The starting design was an 88-residue minibinder that lay with its second and fourth helices against a DUF2384 domain-containing protein from Microbacteriaceae. All structures here, and all verdicts on whether binding rose, fell or held, were computed rather than measured.

Target sequence: MDVVEYGSWRRAGDEARELTIAQIATRRREVLGVRLVAYIGGEGTTSVVGAWVEGRAVPSADSDARLRTAFHALGILLERWDAVTIQSWFKGMNPLLGDVSPSRFLRERAPEAASDVLVAARFAMIS

Starting binder sequence: SEEEDEEDEEGQGSNKKTAEKILKALEKLLKNGDFLSEEIKEEALEIKKEIAKVIKLIKKNGNDSEEVKKLVKELIEKVKELLRKIPD

In silico complex, binder last:
Amino acid sequence: MDVVEYGSWRRAGDEARELTIAQIATRRREVLGVRLVAYIGGEGTTSVVGAWVEGRAVPSADSDARLRTAFHALGILLERWDAVTIQSWFKGMNPLLGDVSPSRFLRERAPEAASDVLVAARFAMIS
Amino acid sequence: SEEEDEEDEEGQGSNKKTAEKILKALEKLLKNGDFLSEEIKEEALEIKKEIAKVIKLIKKNGNDSEEVKKLVKELIEKVKELLRKIPD
């Protein structure tokens, strides 16, 4: 029987706001894979993720916001799911997002609209 | 929780499946939601009532009717707004 856990959702949000993008990318790329992180950030190559991790580059404001939203959603999903399931969720069509995948939604929408991915992640955890 | 499965190409009513997924999620939320405010609980109950009407309408008018498409879209937005109110 599943229970909604208020504290873990708050902690995921706090981490997404408080950590540097280098810290977030370091912690999260192993769960999502470097290709998915680069894709969500709006990039065509995976080498940019290494540059972010090492502090050699800073993503644009929009890319930063998209990545923080993705990592917030990831923190919510990690409460119950492993990396393979989470990656499948980010890649699969989602009816709460107009039948596009969460990764595509994050890449293609303005950052303020991308927060709907957090709502979809919460839905996944209670459904 | 079991793996979610979408069957859009079979014509088996993706709107019906979406409505049923929302209903199941709201039932779980209410069952385990002692920490939720009464306002959030009441809103979840109202959405459940609307889902029951939508599922009945799907049986009468079919999954792809324009009325059903509109109502399912509205249900999705209401659920999204409800979930935004739960603090993160």

On binder helix 2, Ile22, Ala25 and Leu29 covered the target's Phe123 and Ile126, while Lys28 hydrogen-bonded to the backbone of target Ser127. On helix 4, Val79 and Leu83 also met target Phe123, Ile76 and Lys80 rested on target Leu96, and Lys80 and Arg84 formed salt bridges with target Asp116. The binder's loop residues reached the target's Tyr6 and Arg122.

## Variant 1: p.Phe35Gln

With p.Phe35Gln in place, the binder was predicted to outperform the starting design. Phe35, in the binder loop after helix 2, had leaned on target Tyr6, whereas the glutamine found no lasting partner. Binder Ala25 also lost touch with target Ser127. These contacts did not explain the gain, though a polar side chain may suit a partly exposed loop. The substitution was carried forward.

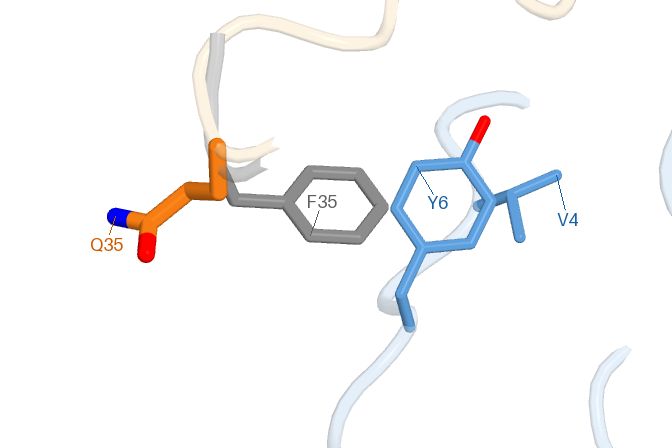
The p.Phe35Gln site beside target Val4 and Tyr6, with the old side chain in gray, the new one in orange and target residues in blue. Throughout, dashed lines are the polar contacts of just the one model drawn; only those that persist from model to model count as bonds in the text.

## Variant 2: p.Leu83Glu

With p.Leu83Glu, the modelled binder appeared to bind far less tightly than the best design so far. Leu83, on helix 4, had nestled against target Val119 and Phe123, its backbone hydrogen-bonded to target Arg122. The variant could not be placed reliably on the target, probably because burying a carboxylate against nonpolar side chains is costly. Leucine was retained.

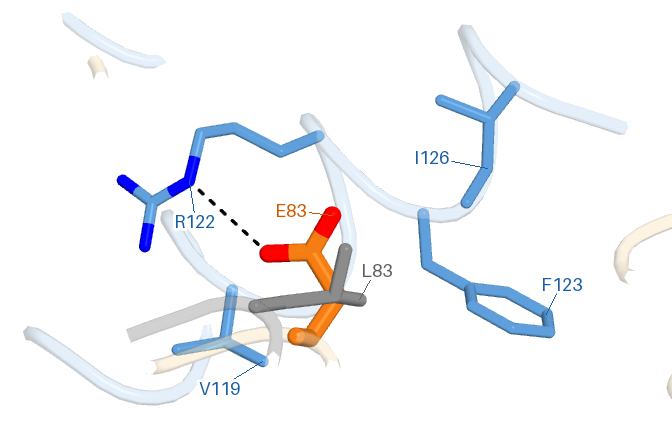
The p.Leu83Glu site among target Val119, Arg122, Phe123 and Ile126.

## Variant 3: p.Asp88Ala

Following p.Asp88Ala, the binder was predicted to bind more strongly. In the best design so far, the terminal Asp88 had touched target Trp9 and Arg10, with a backbone hydrogen bond to the latter and a salt bridge to target Arg122. Alanine held none of these. Binder Lys28 meanwhile moved from target Ser127 to Asp2, Val4 and Ile126. Releasing the tail may have let the helices settle better, but the contacts gave no clear reason. The substitution was kept alongside p.Phe35Gln.

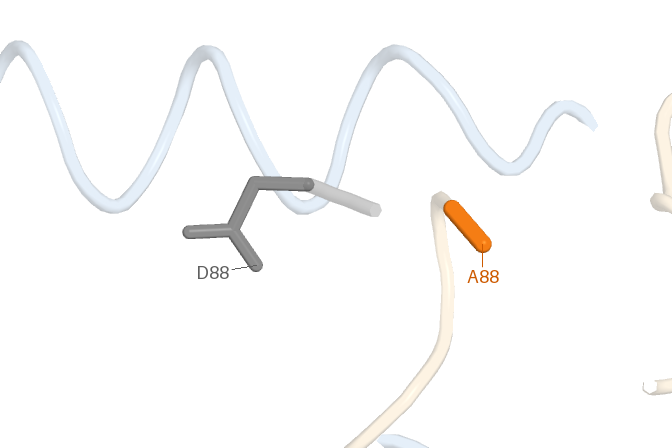
The p.Asp88Ala site, with the old binder laid onto the new pose and no target residue near enough to draw.

## Variant 4: p.Ala25Leu/p.Pro87Met

Given p.Ala25Leu/p.Pro87Met, the variant was expected to fall far short of the best design so far. On helix 2, Leu25 kept alanine's contacts with target Phe123 and Ile126 and added Ser127. In the tail, Met87 lay against target Trp9 and Arg122, where proline had only grazed Tyr6 and Arg122. Leucine may have crowded a tight spot, or the tail may have needed proline's stiffness. The two effects could not be separated, and neither substitution was kept.

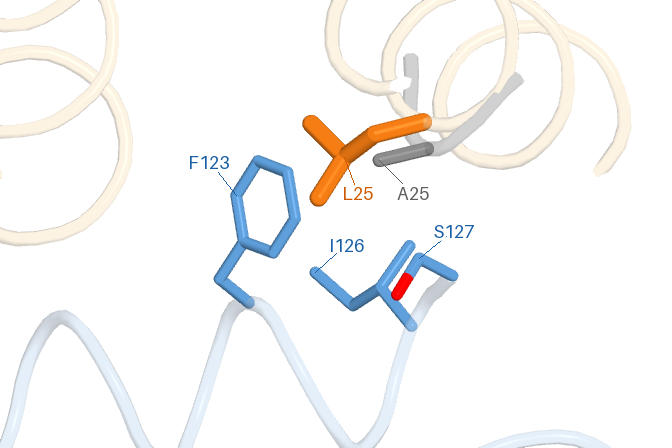
The p.Ala25Leu site facing target Phe123, Ile126 and Ser127.

## Variant 5: p.Val79Ile

With p.Val79Ile in place, the binder was predicted to roughly match the best design so far. The extra methyl group on helix 4 turned a glancing contact with target Phe123 into a fuller one. Other contacts came and went, with binder Lys21 reaching target Phe123 and binder Lys28 leaving target Asp2. Either branched side chain seemed adequate here, and valine stayed.

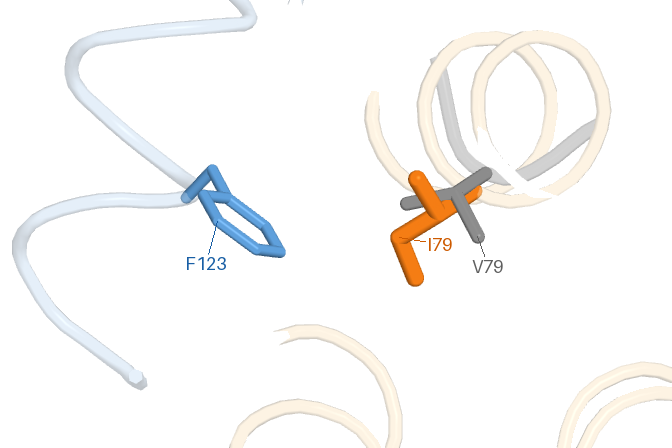
The p.Val79Ile site next to target Phe123.

## Variant 6: p.Ala25Tyr/p.Lys28Met

With p.Ala25Tyr/p.Lys28Met, computed binding was far weaker. On helix 2, Ala25 had faced target Phe123 and Ile126, and Lys28 had touched target Asp2, Val4 and Ile126. Although methionine removed a positive charge that had sat near the target's Arg80, no dependable pose emerged. A tyrosine ring may not fit where alanine had, but neither substitution was tested alone. Both were dropped.

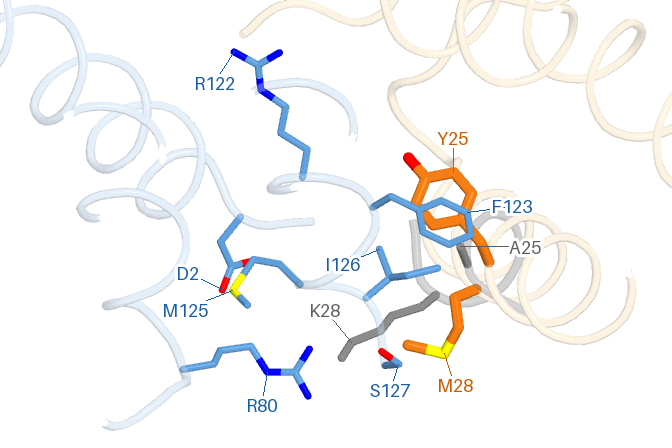
The p.Ala25Tyr/p.Lys28Met sites with target residues including Asp2, Arg80, Phe123, Ile126 and Ser127.

## Variant 7: p.Leu29Glu

Following p.Leu29Glu, the binder was predicted to bind much more weakly. Leu29, on helix 2, had covered target Ile126 and hydrogen-bonded through its backbone to target Tyr6. Glutamate still reached Ile126 but lost that bond, and binder Lys28 and Asn32 shed contacts with the target's N-terminal loop. A charged group was probably a poor partner for isoleucine, and leucine stayed.

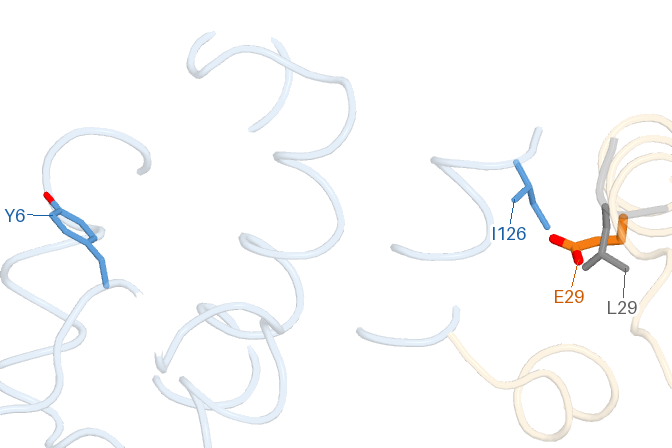
The p.Leu29Glu site near target Tyr6 and Ile126.

## Variant 8: p.Lys21Arg

Given p.Lys21Arg, the variant was expected to bind about as well as the best design so far. On helix 2, arginine rested on target Phe123, which lysine had only brushed, and binder Ala25 gained contact with target Ser127. Both side chains are long and positive, which may be why the exchange mattered little. It was not adopted.

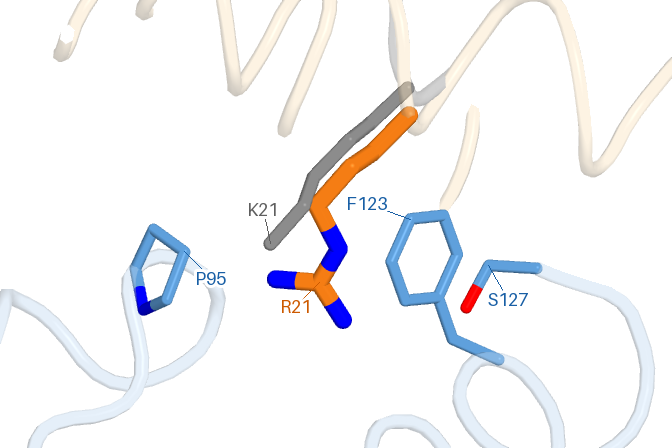
The p.Lys21Arg site with target Pro95, Phe123 and Ser127.

## Variant 9: p.Lys31Gln/p.Leu83Asp

With p.Lys31Gln/p.Leu83Asp in place, the binder was predicted to underperform the best design so far by a wide margin. Lys31, on helix 2, had no regular partner, whereas Leu83 had sat against target Val119 and Phe123. The variant had no convincing placement on the target. Since glutamate alone at binder position 83 had done the same, aspartate was the likelier cause. Neither substitution was kept.

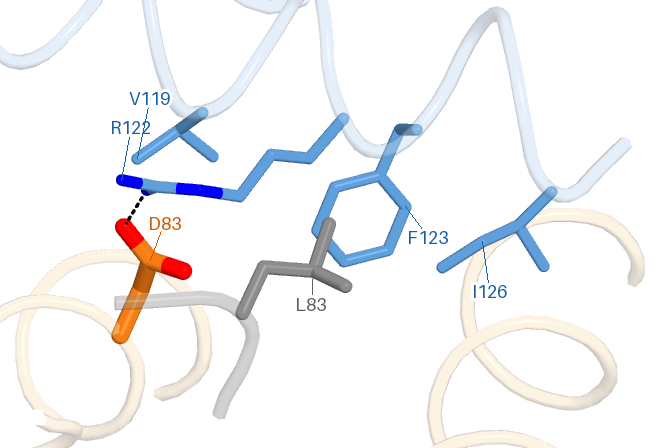
The p.Leu83Asp site among target Val119, Arg122, Phe123 and Ile126.

## Variant 10: p.Lys80Val

With p.Lys80Val, the modelled binder appeared to hold the target far less tightly. Lys80, on binder helix 4, had lain along target Leu96 and Val119 while forming a hydrogen bond to the Leu96 backbone and a salt bridge with target Asp116. Valine preserved the nonpolar contacts but lost both polar ones, suggesting that lysine's charged tip supplied much of its value. Lysine was retained.

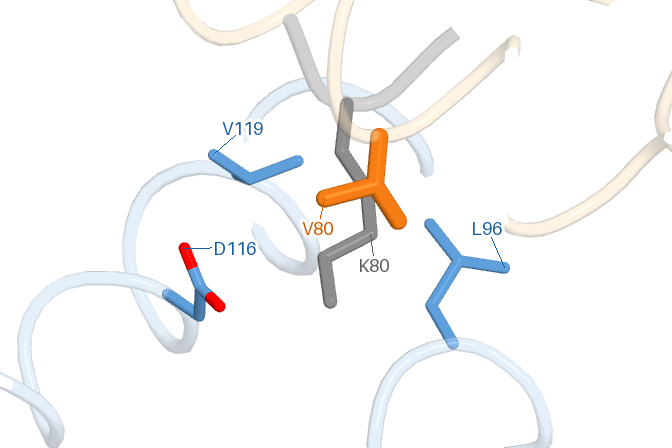
The p.Lys80Val site beside target Leu96, Asp116 and Val119.

## Variant 11: p.Leu29Ile/p.Lys80Tyr

Following p.Leu29Ile/p.Lys80Tyr, predicted binding was much weaker. Like valine, binder Tyr80 touched target Leu96 and Val119 without lysine's hydrogen bond or salt bridge. The binder shifted: Ile29 lost leucine's hold on target Tyr6 and Ile126, and binder Ile22 and Ala25 left target Phe123. Losing the lysine could account for the decline, although this pair did not isolate it. Both substitutions were discarded.

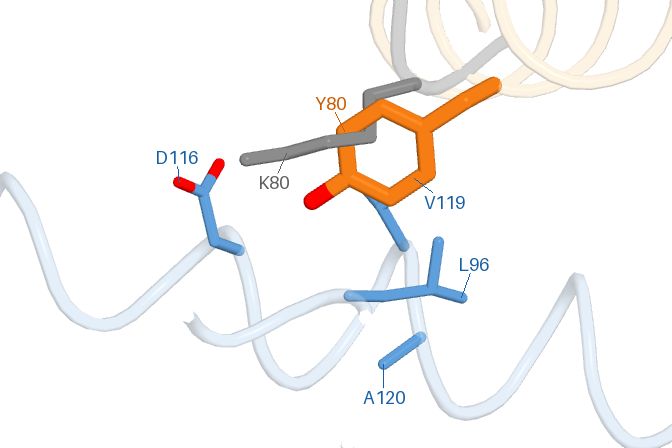
The p.Lys80Tyr site with target Leu96, Asp116, Val119 and Ala120.

## Variant 12: p.Asn32Ile/p.Lys80Asp

Given p.Asn32Ile/p.Lys80Asp, the variant was expected to fall far below the best design so far. Asn32, on helix 2, had touched target Val3, Val4 and Tyr6 and hydrogen-bonded to the Val4 backbone, which an isoleucine side chain cannot do. Aspartate at binder position 80 would probably repel target Asp116, lysine's former partner. No trustworthy pose was found, and the pair was dropped.

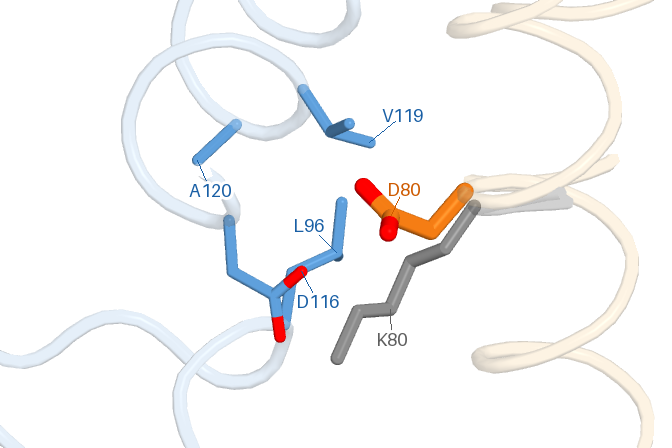
The p.Lys80Asp site near target Leu96, Asp116, Val119 and Ala120, with the variant laid onto the earlier design's pose.

## Variant 13: p.Asn32Met/p.Ile86Leu

With p.Asn32Met/p.Ile86Leu in place, the binder was predicted to underperform the best design so far. Met32 still touched target Val3 and Tyr6 but lacked asparagine's bond to the Val4 backbone. In the binder's tail, Leu86 stayed against target Tyr6 and Trp9 but lost the backbone hydrogen bond to target Arg122. Either missing bond could have contributed, and neither substitution was kept.

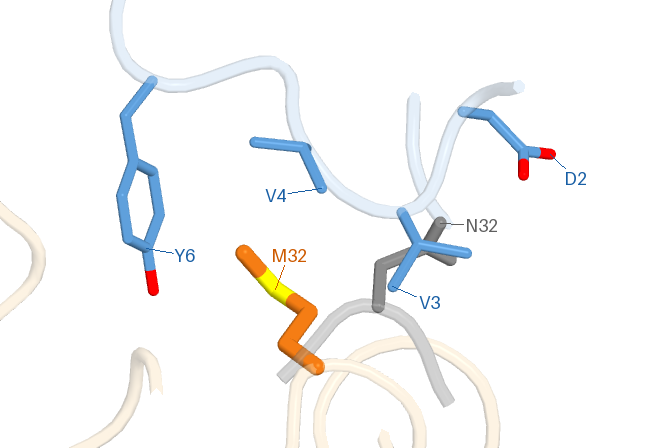
The p.Asn32Met site beside target Asp2, Val3, Val4 and Tyr6.

## Variant 14: p.Ala25Val/p.Leu83Ile

With p.Ala25Val/p.Leu83Ile, the modelled binder appeared to bind more tightly. Val25 kept target Phe123 and Ile126 and added Ser127. Ile83 preserved leucine's contacts and also pressed against target Arg122 and Ile126. Binder Lys28 moved away from the like-charged target Arg80 and regained its bond to the target's Ser127 backbone. The compact, branched side chains may have fitted the hydrophobic patch more snugly, though neither could be credited alone. Both were carried forward.

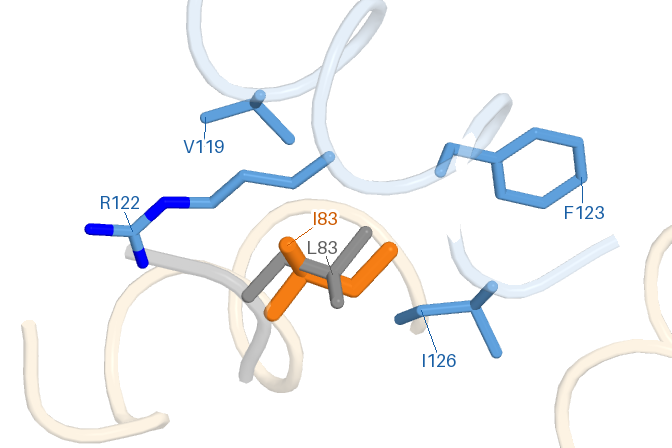
The p.Leu83Ile site among target Val119, Arg122, Phe123 and Ile126.

## Variant 15: p.Ile22Met/p.Val25Met

Following p.Ile22Met/p.Val25Met, the binder was predicted to bind far more weakly than the best design so far. Met22 left target Phe123 for Pro95 and Leu96, and Met25 reached the same loop, keeping Phe123 but giving up Ile126 and Ser127. In this shifted pose, binder Thr18 and Lys21 gained polar contacts with target Asp99. The longer side chains may have displaced helix 2 from a better seat, and both were dropped.

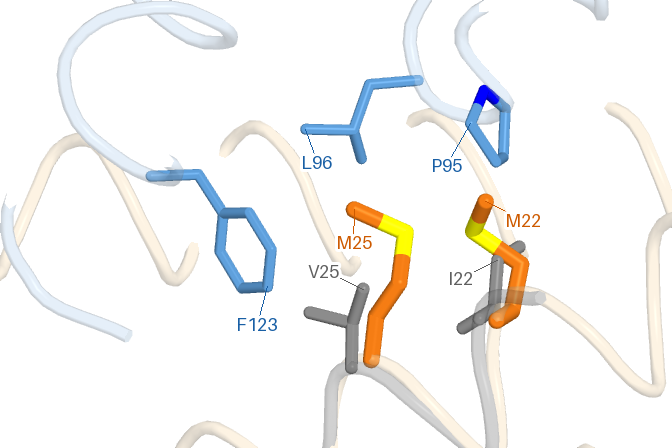
The p.Ile22Met/p.Val25Met sites near target Pro95, Leu96 and Phe123, with the old binder laid onto the new pose.

## Variant 16: p.Ile83Phe

Given p.Ile83Phe, the variant was expected to fall short of the best design so far. Phenylalanine maintained contact with target Arg122, Phe123 and Ile126 but lost Val119. The penalty was milder than with acidic residues here, suggesting that the ring had suitable chemistry but a less suitable shape. Isoleucine stayed.

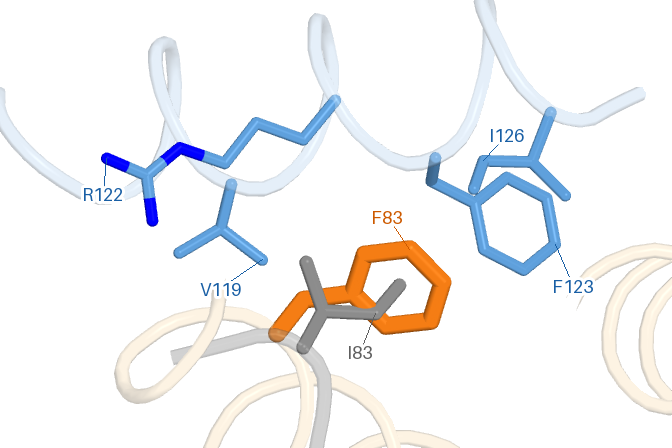
The p.Ile83Phe site with target Val119, Arg122, Phe123 and Ile126.

## Variant 17: p.Lys31Ala

With p.Lys31Ala in place, the binder was predicted to be about level with the best design so far. Neither side chain engaged the target consistently, so this helix 2 position probably contributed little to the interface. The substitution was not adopted.

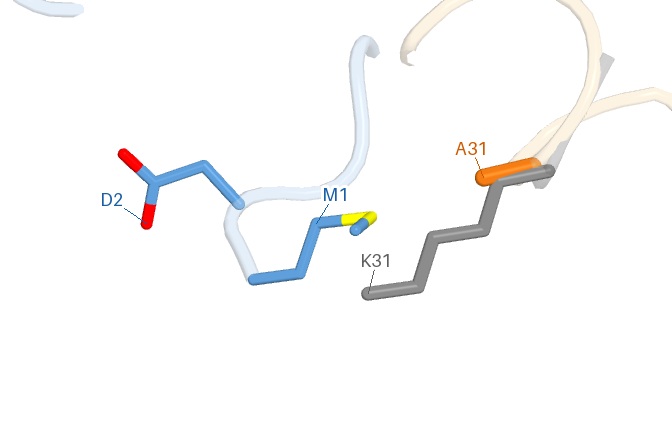
The p.Lys31Ala site with target Met1 and Asp2.

## Variant 18: p.Leu36Ile

With p.Leu36Ile, the modelled binder appeared to bind about as tightly as before. Leu36, in the loop after helix 2, had rested on target Tyr6, which isoleucine only skimmed. Loosening this peripheral contact seemed to cost little, and leucine was retained.

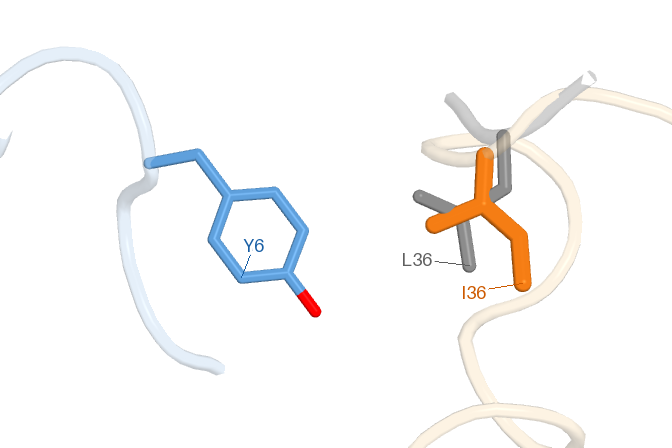
The p.Leu36Ile site next to target Tyr6.

## Variant 19: p.Leu29Ile

Following p.Leu29Ile, the binder was predicted to bind about as strongly as before. Isoleucine took over leucine's contact with target Ile126, while the binder's tail rearranged around target Tyr6 and Trp9. This tolerance pointed to p.Lys80Tyr as the main problem in variant 11, although the surrounding sequence had since changed. Leucine stayed.

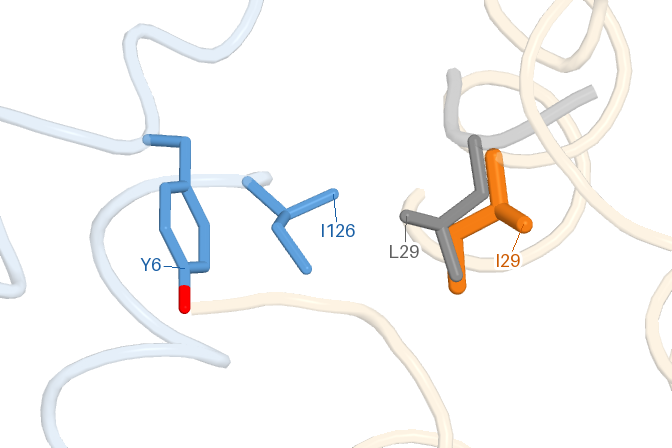
The p.Leu29Ile site near target Tyr6 and Ile126.

## The final design and the target's preferences

The best design overall was variant 14, carrying p.Ala25Val/p.Phe35Gln/p.Leu83Ile/p.Asp88Ala. It was predicted to bind far better than the starting design, and its interface was modelled with confidence.

Final binder sequence: SEEEDEEDEEGQGSNKKTAEKILKVLEKLLKNGDQLSEEIKEEALEIKKEIAKVIKLIKKNGNDSEEVKKLVKELIEKVKELIRKIPA

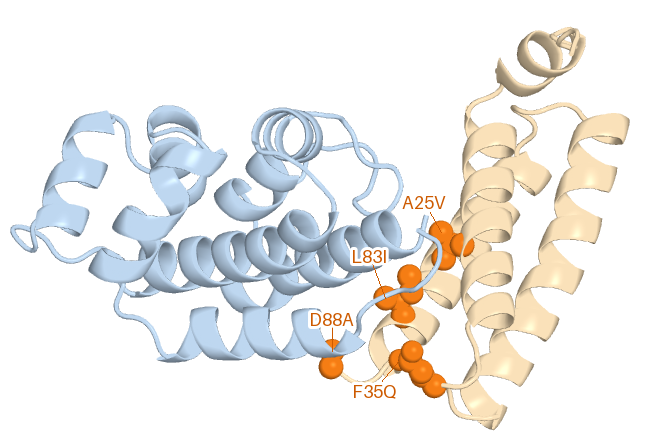
The final complex, with the target in pale blue, the binder in pale orange and side chains that differ from the start as orange spheres.

The predictions favored aliphatic side chains over the target's Val119, Phe123 and Ile126, supplied by binder Ile22, Val25, Leu29, Val79 and Ile83. Valine at 25 and isoleucine at 83 helped as a pair, and isoleucine was tolerated at 29 and 79. Beside this patch, the predictions favored lysine at binder position 80, linking the target's Leu96 backbone and Asp116. Binder Arg84 also paired with Asp116, while binder Lys28, Asn32 and the Ile86 backbone made hydrogen bonds around the rim. Glutamine at 35 and alanine at 88 were preferred for unclear reasons, and in the final complex touched target Tyr6 and Trp9, respectively.

The predictions argued against acidic residues at binder positions 29 and 83, phenylalanine at 83 and replacing Lys80. Side chains larger than valine at 25 and nonpolar replacements for Asn32 also looked best avoided, although these were only tried alongside other substitutions.